# Designing a nanobody against ribonuclease H

The target is a bacterial ribonuclease H, an enzyme that cuts the RNA strand of RNA–DNA hybrids. The site spans helices and neighbouring strands, and mixes hydrophobic side chains with charged ones.

Target sequence: MICYTDGACKGNPGPAGAGALVVLPDGSRLEGSLALGIATNNVGELAAIGLALDLLEEASVGPEAPVRVFSDSKYVRGVLAQGWKAKANGDLIRGLRTRLAARPGTRLEWVAGHTGLEGNERADALAGMGVAGIVVHRRLPALSGASASTGSVA

Starting nanobody (VHH, 125 residues): DVQLVESGGGLVQPGGSLRLSCAASGFTFSSYNMGWFRQAPGKEREFIGAILSIGGSPYYAISERGRFTISRDNSKNTLYLQMNSLRPEDTAVYYCAALPPGYLKLPRERHYSYWGQGTLVTVSS

Modelled complex:
């Protein structure tokens, strides 16, 4: 299973949002956005990870299931996967570390932003909706053919 | 012991205002996201809004259309809900609740670890 995540912020600090998309084994998708109010870029990126974990829970994805969570944030990778010390956002980071530790099948993976992957672009759009205060939660049917073959890397 | 204690409920006429308070103890209040929920008779509990521990701007459910304001005072371990232009359909038991760090889907009531016992608001002419 693959999760795409993105944070967005207009200004830093400024209106912030998070977006996430989970591609389920049957090719259906679960997506959402968060409106964060005035926050930082890094809070938006961290919140997107939390949103992805929320979507996995909603889909009843067990903790041992292999899941790849994509983020384009070096900060997120550093504080959640590489043991960087957190000078800010300590409570949020500890909470996310606890949730990730409870999911041994889930791995964070860094990708370069704006790479043209459809899932990355959708997560970015959802984060932008969150910046605008628009909260989305949707279950979408599987796309016919193309997206499933592209997103089947485990 | 963790406690959340709501106060400020009561009877108010339509168009009136009330300010609810939620006094917190037994946990690090400043670390938790805080939310308000309500439950009208015969209905499911409904999310009103929440305020994050980080970037203190509140988030509101669309349905309340700006009549309500959420704030927090970390020095007093207190969460507030200011309700204006009250209507009979606002009649409900109002609950405050605490969301642990790392959970950011604010309307998701099952993620809230601590709940108050509620305060009744009745809006009636």
């Amino acid at each position: 299973m693959i999760c795409y995540t993105d944070g967005a912020c207009k200004g830093n600090p400024g209106p912030a949002g998070a977006g996430a998309l989970v591609v389920l084994p049957d090719g259906s998708r679960l997506e959402g956005s968060l409106a964060l109010g005035i926050a930082t870029n890094n809070v938006g990126e961290l919140a997107a990870i939390g949103l992805a974990l929320d979507l996995l829970e909603e889909a009843s994805v067990g903790p041992e299931a292999p899941v790849r969570v994509f983020s384009d944030s070096k900060y997120v990778r550093g504080v959640l996967a590489q043991g960087w010390k957190a000078k800010a956002n300590g409570d949020l980071i500890r909470g996310l570390r606890t949730r990730l530790a409870a999911r041994p099948g889930t791995r964070l993976e860094w990708v370069a932003g704006h790479t043209g992957l459809e899932g990355n672009e959708r997560a970015d759009a959802l984060a932008g909706m969150g910046v605008a205060g628009i909260v989305v939660h949707r279950r979408l049917p599987a796309l016919s053919g193309a997206s499933a073959s592209t997103g089947s890397v485990a | 012991d963790v406690q959340l204690v709501e106060s400020g409920g009561g009877l108010v006429q339509p168009g009136g205002s009330l300010r609810l308070s939620c006094a917190a103890s037994g946990f690090t209040f400043s670390s938790y996201n805080m939310g308000w929920f309500r439950q009208a008779p015969g209905k499911e509990r409904e999310f009103i809004g929440a305020i994050l521990s980080i970037g203190g701007s509140p988030y509101y459910a669309i349905s309340e259309r700006g009549r309500f304001t959420i704030s927090r005072d970390n020095s007093k371990n207190t969460l507030y809900l200011q309700m204006n232009s009250l209507r009979p359909e606002d009649t409900a038991v109002y609950y405050c609740a605490a969301l642990p760090p790392g959970y950011l889907k604010l309307p998701r009531e099952r993620h809230y670890s601590y709940w108050g016992q509620g305060t009744l608001v009745t809006v009636s002419s």

All structures and binding effects described here are computed predictions, not laboratory measurements. Residues are numbered sequentially along each chain rather than by an antibody scheme, and every mutation is in the binder. Each variant is compared with the current lead, initially the starting nanobody.

## Variant 1

Q: In CDR3, Lys105 rests against the target's Leu34 and Asp54. What does arginine in place of Lys105 do?

A: It comes out ahead in the prediction and becomes the current lead. Arg105 lies against target Leu34, Leu51 and His137, hydrogen-bonds to the backbone of Ser33 and Val136, and bonds to Asp54 through its own backbone. The pose shifts, costing binder Arg108 its salt bridge to target Glu58. Arginine's broad guanidinium group probably helps by offering more hydrogen bonds than lysine can.

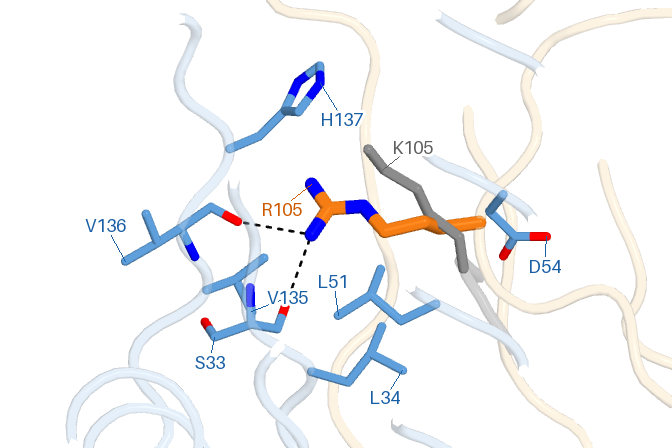
Arginine (orange) in place of Lys105 (gray), with target residues including Ser33, Leu34, Asp54 and His137 in blue. Here and below, any dashes link polar atoms that lie close in one sampled model; the discussion ignores those that don't recur across predictions.

## Variant 2

Q: The backbone of Gly102 in CDR3 hydrogen-bonds to target Arg99. How does valine in place of Gly102 fare?

A: The prediction puts it far behind, and it is dropped. No reliable binding arrangement emerges. Valine's branched shape may suit this part of the loop poorly.

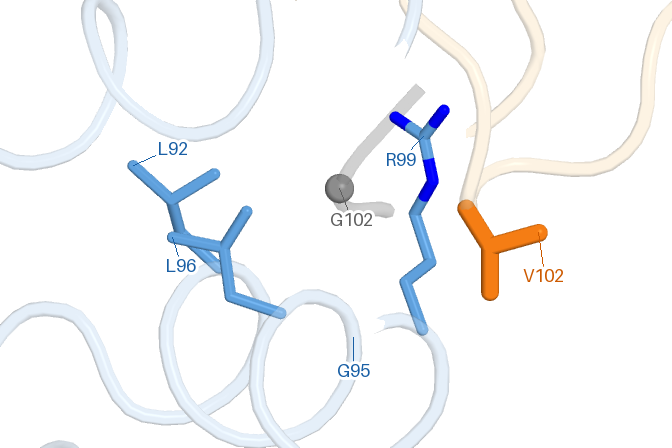
Valine in place of Gly102, with target Leu92, Gly95, Leu96 and Arg99.

## Variant 3

Q: Pro101 touches target Asp91, Gly102 bonds to Arg99, and Arg105 and Leu106 both meet Asp54. What happens with leucine in place of Pro101, aspartate in place of Gly102, serine in place of Arg105 and threonine in place of Leu106?

A: The set comes out far behind and is discarded. The binder cannot be placed with confidence. Losing Arg105's hydrogen bonds may contribute, but no single mutation can be blamed.

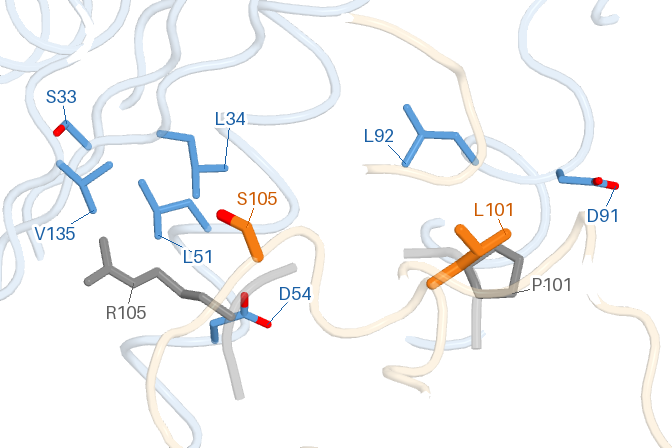
Serine in place of Arg105 and leucine in place of Pro101, with target Leu34, Asp54, Asp91 and Leu92.

## Variant 4

Q: Leu104 in CDR3 nestles against target Leu34, Ala47 and Gly50, and its backbone bonds to Asp54. What about valine in place of Leu104?

A: This variant falls behind in the prediction, so leucine stays. Valine keeps the nonpolar contacts and adds target Leu51, but the pose shifts and the backbone bond disappears. The shorter side chain may pull the loop out of position.

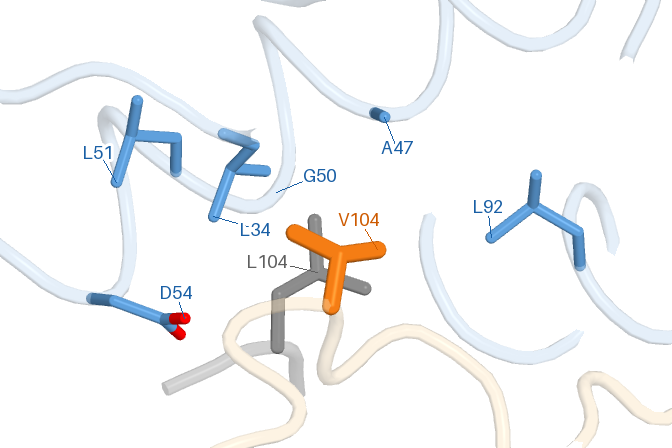
Valine in place of Leu104, with target Leu34, Ala47, Gly50, Leu51 and Asp54.

## Variant 5

Q: Tyr103 in CDR3 leans on target Arg99. What follows from glutamine in place of Tyr103?

A: Glutamine lands far behind and is not kept. The modelled complex is unreliable, perhaps because the loop needs an aromatic face against that arginine.

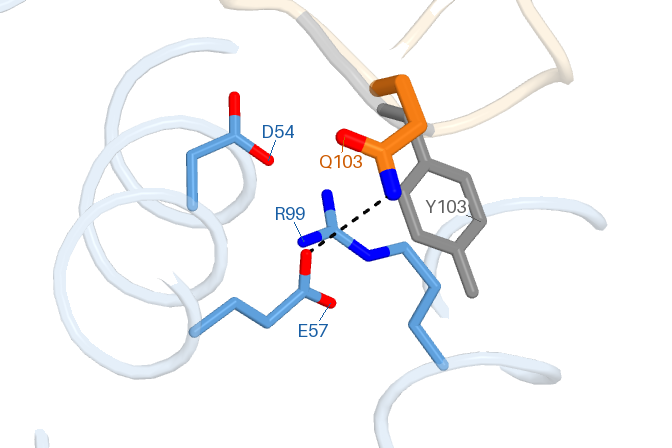
Glutamine in place of Tyr103, with target Asp54, Glu57 and Arg99.

## Variant 6

Q: His111 in CDR3 touches target Glu57. How does arginine in place of His111 compare?

A: The prediction places it ahead, making it the current lead. Arg111 forms a salt bridge with Glu57, and its reach and dependable positive charge are the likely advantage. Elsewhere, binder Gly55 and Ser57 gain hydrogen bonds to the target backbone, while Arg105 loses its bond to target Ser33.

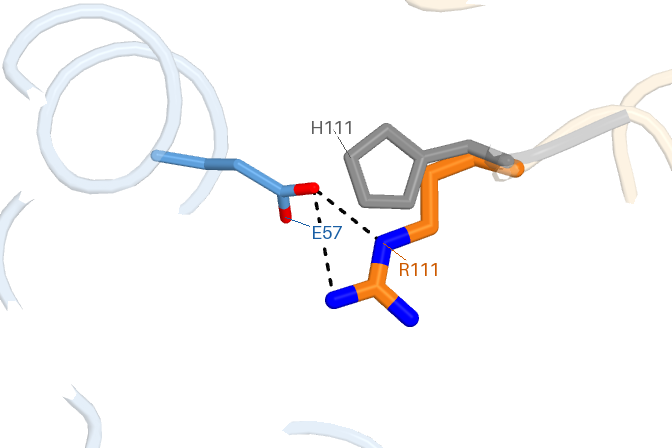
Arginine in place of His111, with target Glu57.

## Variant 7

Q: In CDR2, Ser53 has no steady partner and Ser57 bonds to the backbone of target Ala35. Pro101 and Gly102 meet target Asp91 and Arg99, respectively. What comes of alanine in place of each of Ser53, Ser57 and Gly102, plus valine in place of Pro101?

A: Together they come out ahead, and all four enter the current lead. Ala53 still lacks a partner, but Ala57 touches target Leu36, Val101 touches Asp91 and Leu92, and Ala102 meets Gly95 and Leu96 while keeping the Arg99 bond. Binder Leu52, Ile54 and Tyr59 also find new contacts. Broader hydrophobic packing plausibly explains the gain, though the credit cannot be divided.

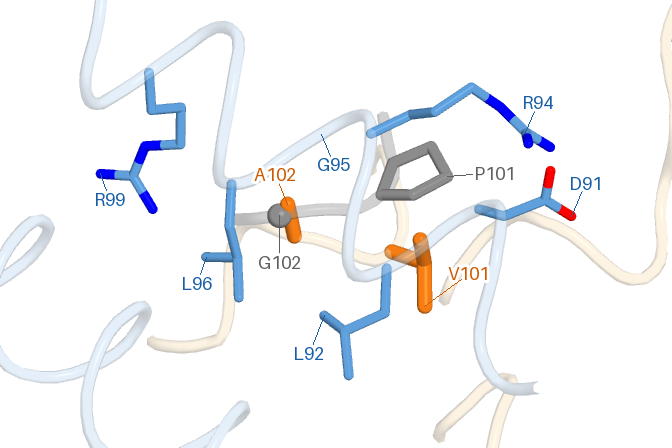
Alanine in place of Gly102 and valine in place of Pro101, with target Asp91, Leu92, Gly95, Leu96 and Arg99.

## Variant 8

Q: Tyr103 still rests on target Arg99. What does threonine in place of Tyr103 do?

A: It trails far behind in the prediction, and tyrosine remains. Threonine only grazes target Asp54 and Arg99, probably because it cannot replace the ring's broad surface.

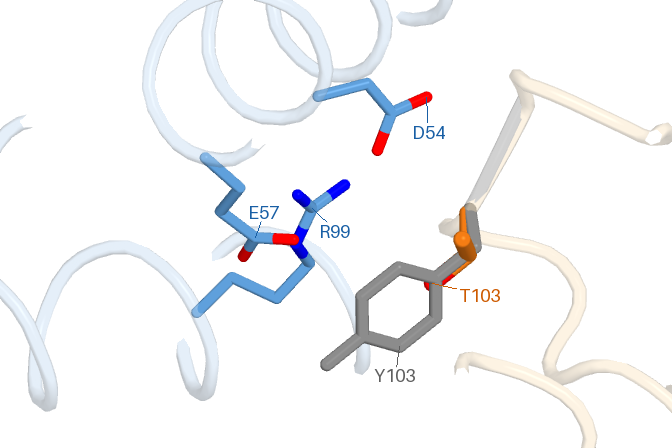
Threonine in place of Tyr103, with target Asp54, Glu57 and Arg99.

## Variant 9

Q: At the same contact with target Arg99, how does tryptophan in place of Tyr103 fare?

A: The two come out about level, leaving the current lead unchanged. Tryptophan covers Arg99 and also reaches target Glu57. Either ring seems sufficient, consistent with the attraction between aromatic faces and positive charges.

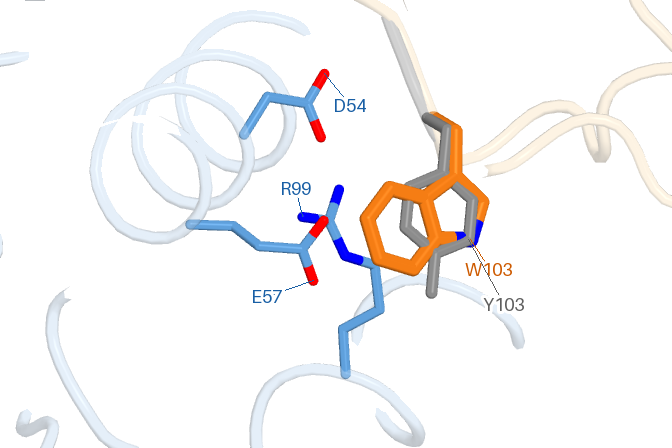
Tryptophan in place of Tyr103, with target Asp54, Glu57 and Arg99.

## Variant 10

Q: Tyr59, Tyr103, Arg108 and Arg111 contact target Val135, Arg99, Glu58 and Glu57, respectively. What happens with phenylalanine in place of Tyr59, arginine in place of Tyr103, histidine in place of Arg108 and glutamine in place of Arg111?

A: This combination finishes far behind and is set aside. Phe59 and His108 preserve their contacts, but Gln111 loses the salt bridge. Arg103 pairs with target Glu57 yet sits close to the positive Arg99. Repulsion, the missing ring and the lost bridge could all contribute.

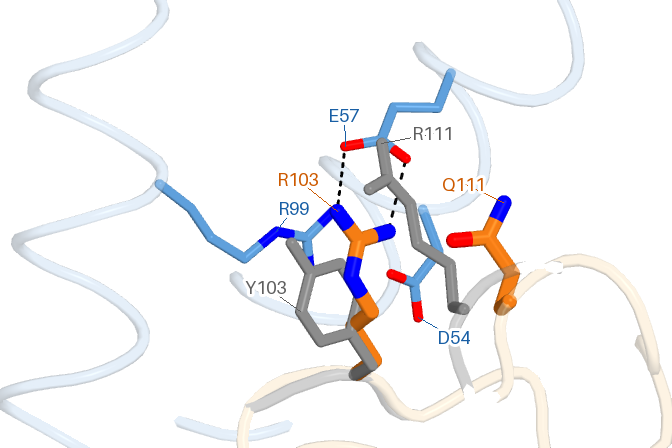
Arginine in place of Tyr103 and glutamine in place of Arg111, with target Asp54, Glu57 and Arg99.

## Variant 11

Q: Leu104 occupies the patch formed by target Leu34, Ala47 and Gly50. What about serine in place of Leu104?

A: Serine comes out behind in the prediction and is dropped. It adds a hydrogen bond to target Asp54 but loses Ala47 and Gly50. The polar bond apparently cannot repay the lost hydrophobic packing.

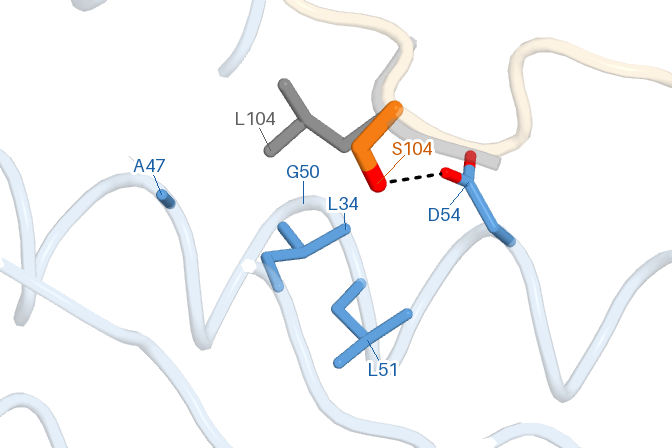
Serine in place of Leu104, with target Leu34, Ala47, Gly50 and Asp54.

## Variant 12

Q: Leu52 touches target Leu36, Ile54 touches Val43 and Leu92, Tyr59 touches Val135, and Leu104 fills its nonpolar patch. What results from isoleucine in place of Leu52, methionine in place of Ile54, tryptophan in place of Tyr59 and asparagine in place of Leu104?

A: The prediction leaves this set far behind, and none is kept. Met54 adds target Ala47, but Ile52 and Trp59 hardly reach the target, and Asn104 loses Ala47 and Gly50. Poorer packing at several positions is the likely cause.

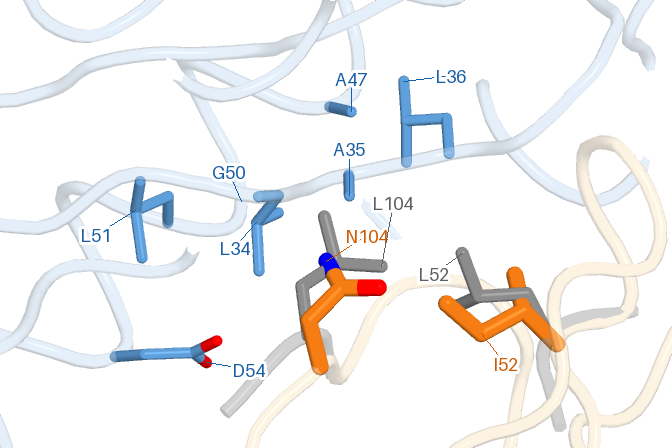
Asparagine in place of Leu104 and isoleucine in place of Leu52, with target Leu34, Ala35, Leu36, Ala47 and Gly50.

## Variant 13

Q: Ala102 sits against target Gly95 and Leu96, its backbone bonded to Arg99. How does tryptophan in place of Ala102 compare?

A: The result is roughly a tie, so alanine stays. Tryptophan keeps those contacts and spreads onto target Asp91 and Arg99, while binder Ser31 loses its packing against Asp91. The gains and losses may cancel.

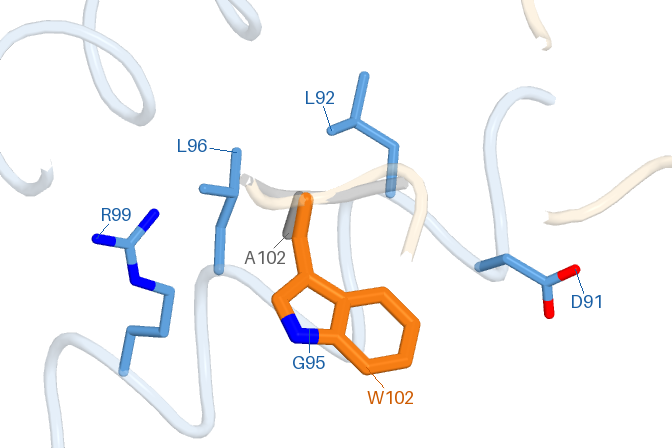
Tryptophan in place of Ala102, with target Asp91, Gly95, Leu96 and Arg99.

## Variant 14

Q: Arg108 in CDR3 lies against target Glu58. What does asparagine in place of Arg108 do?

A: It comes out about even, and the current lead stands. Asn108 makes no lasting target contact, which suggests that this position adds little to predicted binding.

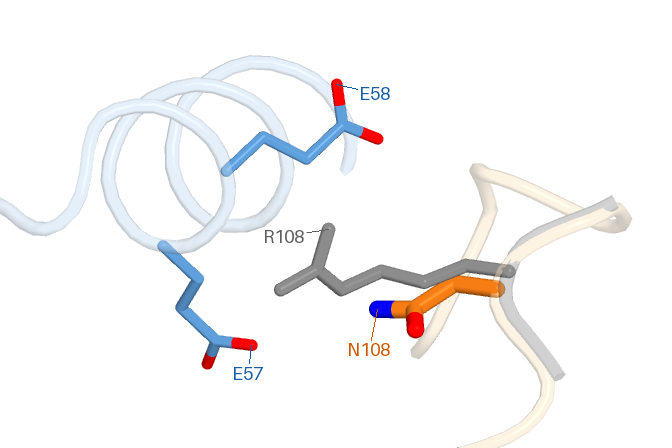
Asparagine in place of Arg108, with target Glu57 and Glu58.

## Variant 15

Q: Ala102 still meets target Gly95, Leu96 and Arg99. How does leucine in place of Ala102 fare?

A: Leucine ends far behind in the prediction and is discarded. No trustworthy pose is found. Since tryptophan is tolerated, size alone cannot be the reason, and the contacts leave the result unexplained.

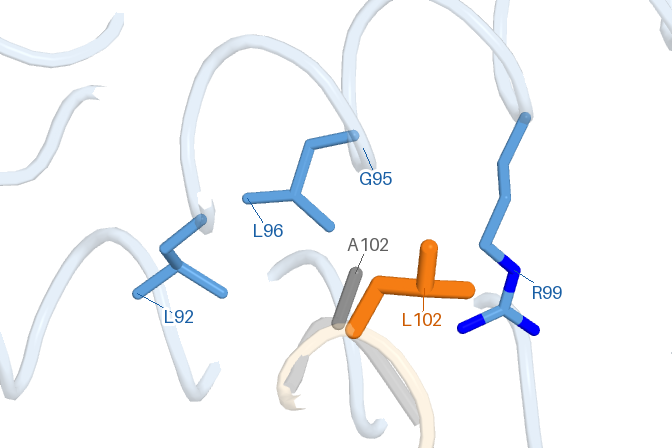
Leucine in place of Ala102, with target Leu92, Gly95, Leu96 and Arg99.

## The final design

The best design is variant 7, which comes out far ahead of the start and has a confidently predicted interface. It carries Ala53, Ala57, Val101, Ala102, Arg105 and Arg111.

Final sequence: DVQLVESGGGLVQPGGSLRLSCAASGFTFSSYNMGWFRQAPGKEREFIGAILAIGGAPYYAISERGRFTISRDNSKNTLYLQMNSLRPEDTAVYYCAALPVAYLRLPRERRYSYWGQGTLVTVSS

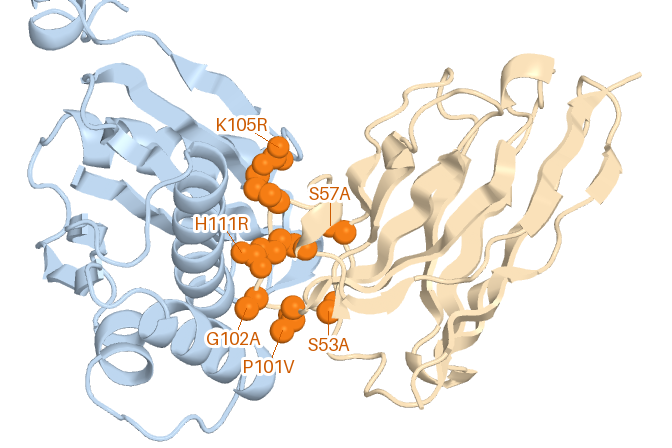
The final complex, with the target pale blue, the binder pale orange and side chains that differ from the start as orange spheres.

## What this target wants from a binder

The predictions favor an interface carried by CDR3. Position 103 needs an aromatic ring against target Arg99, and position 104 does best with leucine against target Leu34, Ala47 and Gly50. Arginines at 105 and 111 suit the acidic helix, forming salt bridges to target Glu58 and Glu57, whereas arginine at 108 appears dispensable.

Nonpolar contacts surround this core: CDR2 meets target Leu36, Val43, Leu92 and Val135, and binder Val101 and Ala102 meet the helix bearing Leu92 and Leu96. Support for these comes mainly from combined mutations.

The predictions argue against valine or leucine at 102, although glycine, alanine and tryptophan are all accommodated. They also disfavor nonaromatic residues at 103 and shorter or polar ones at 104.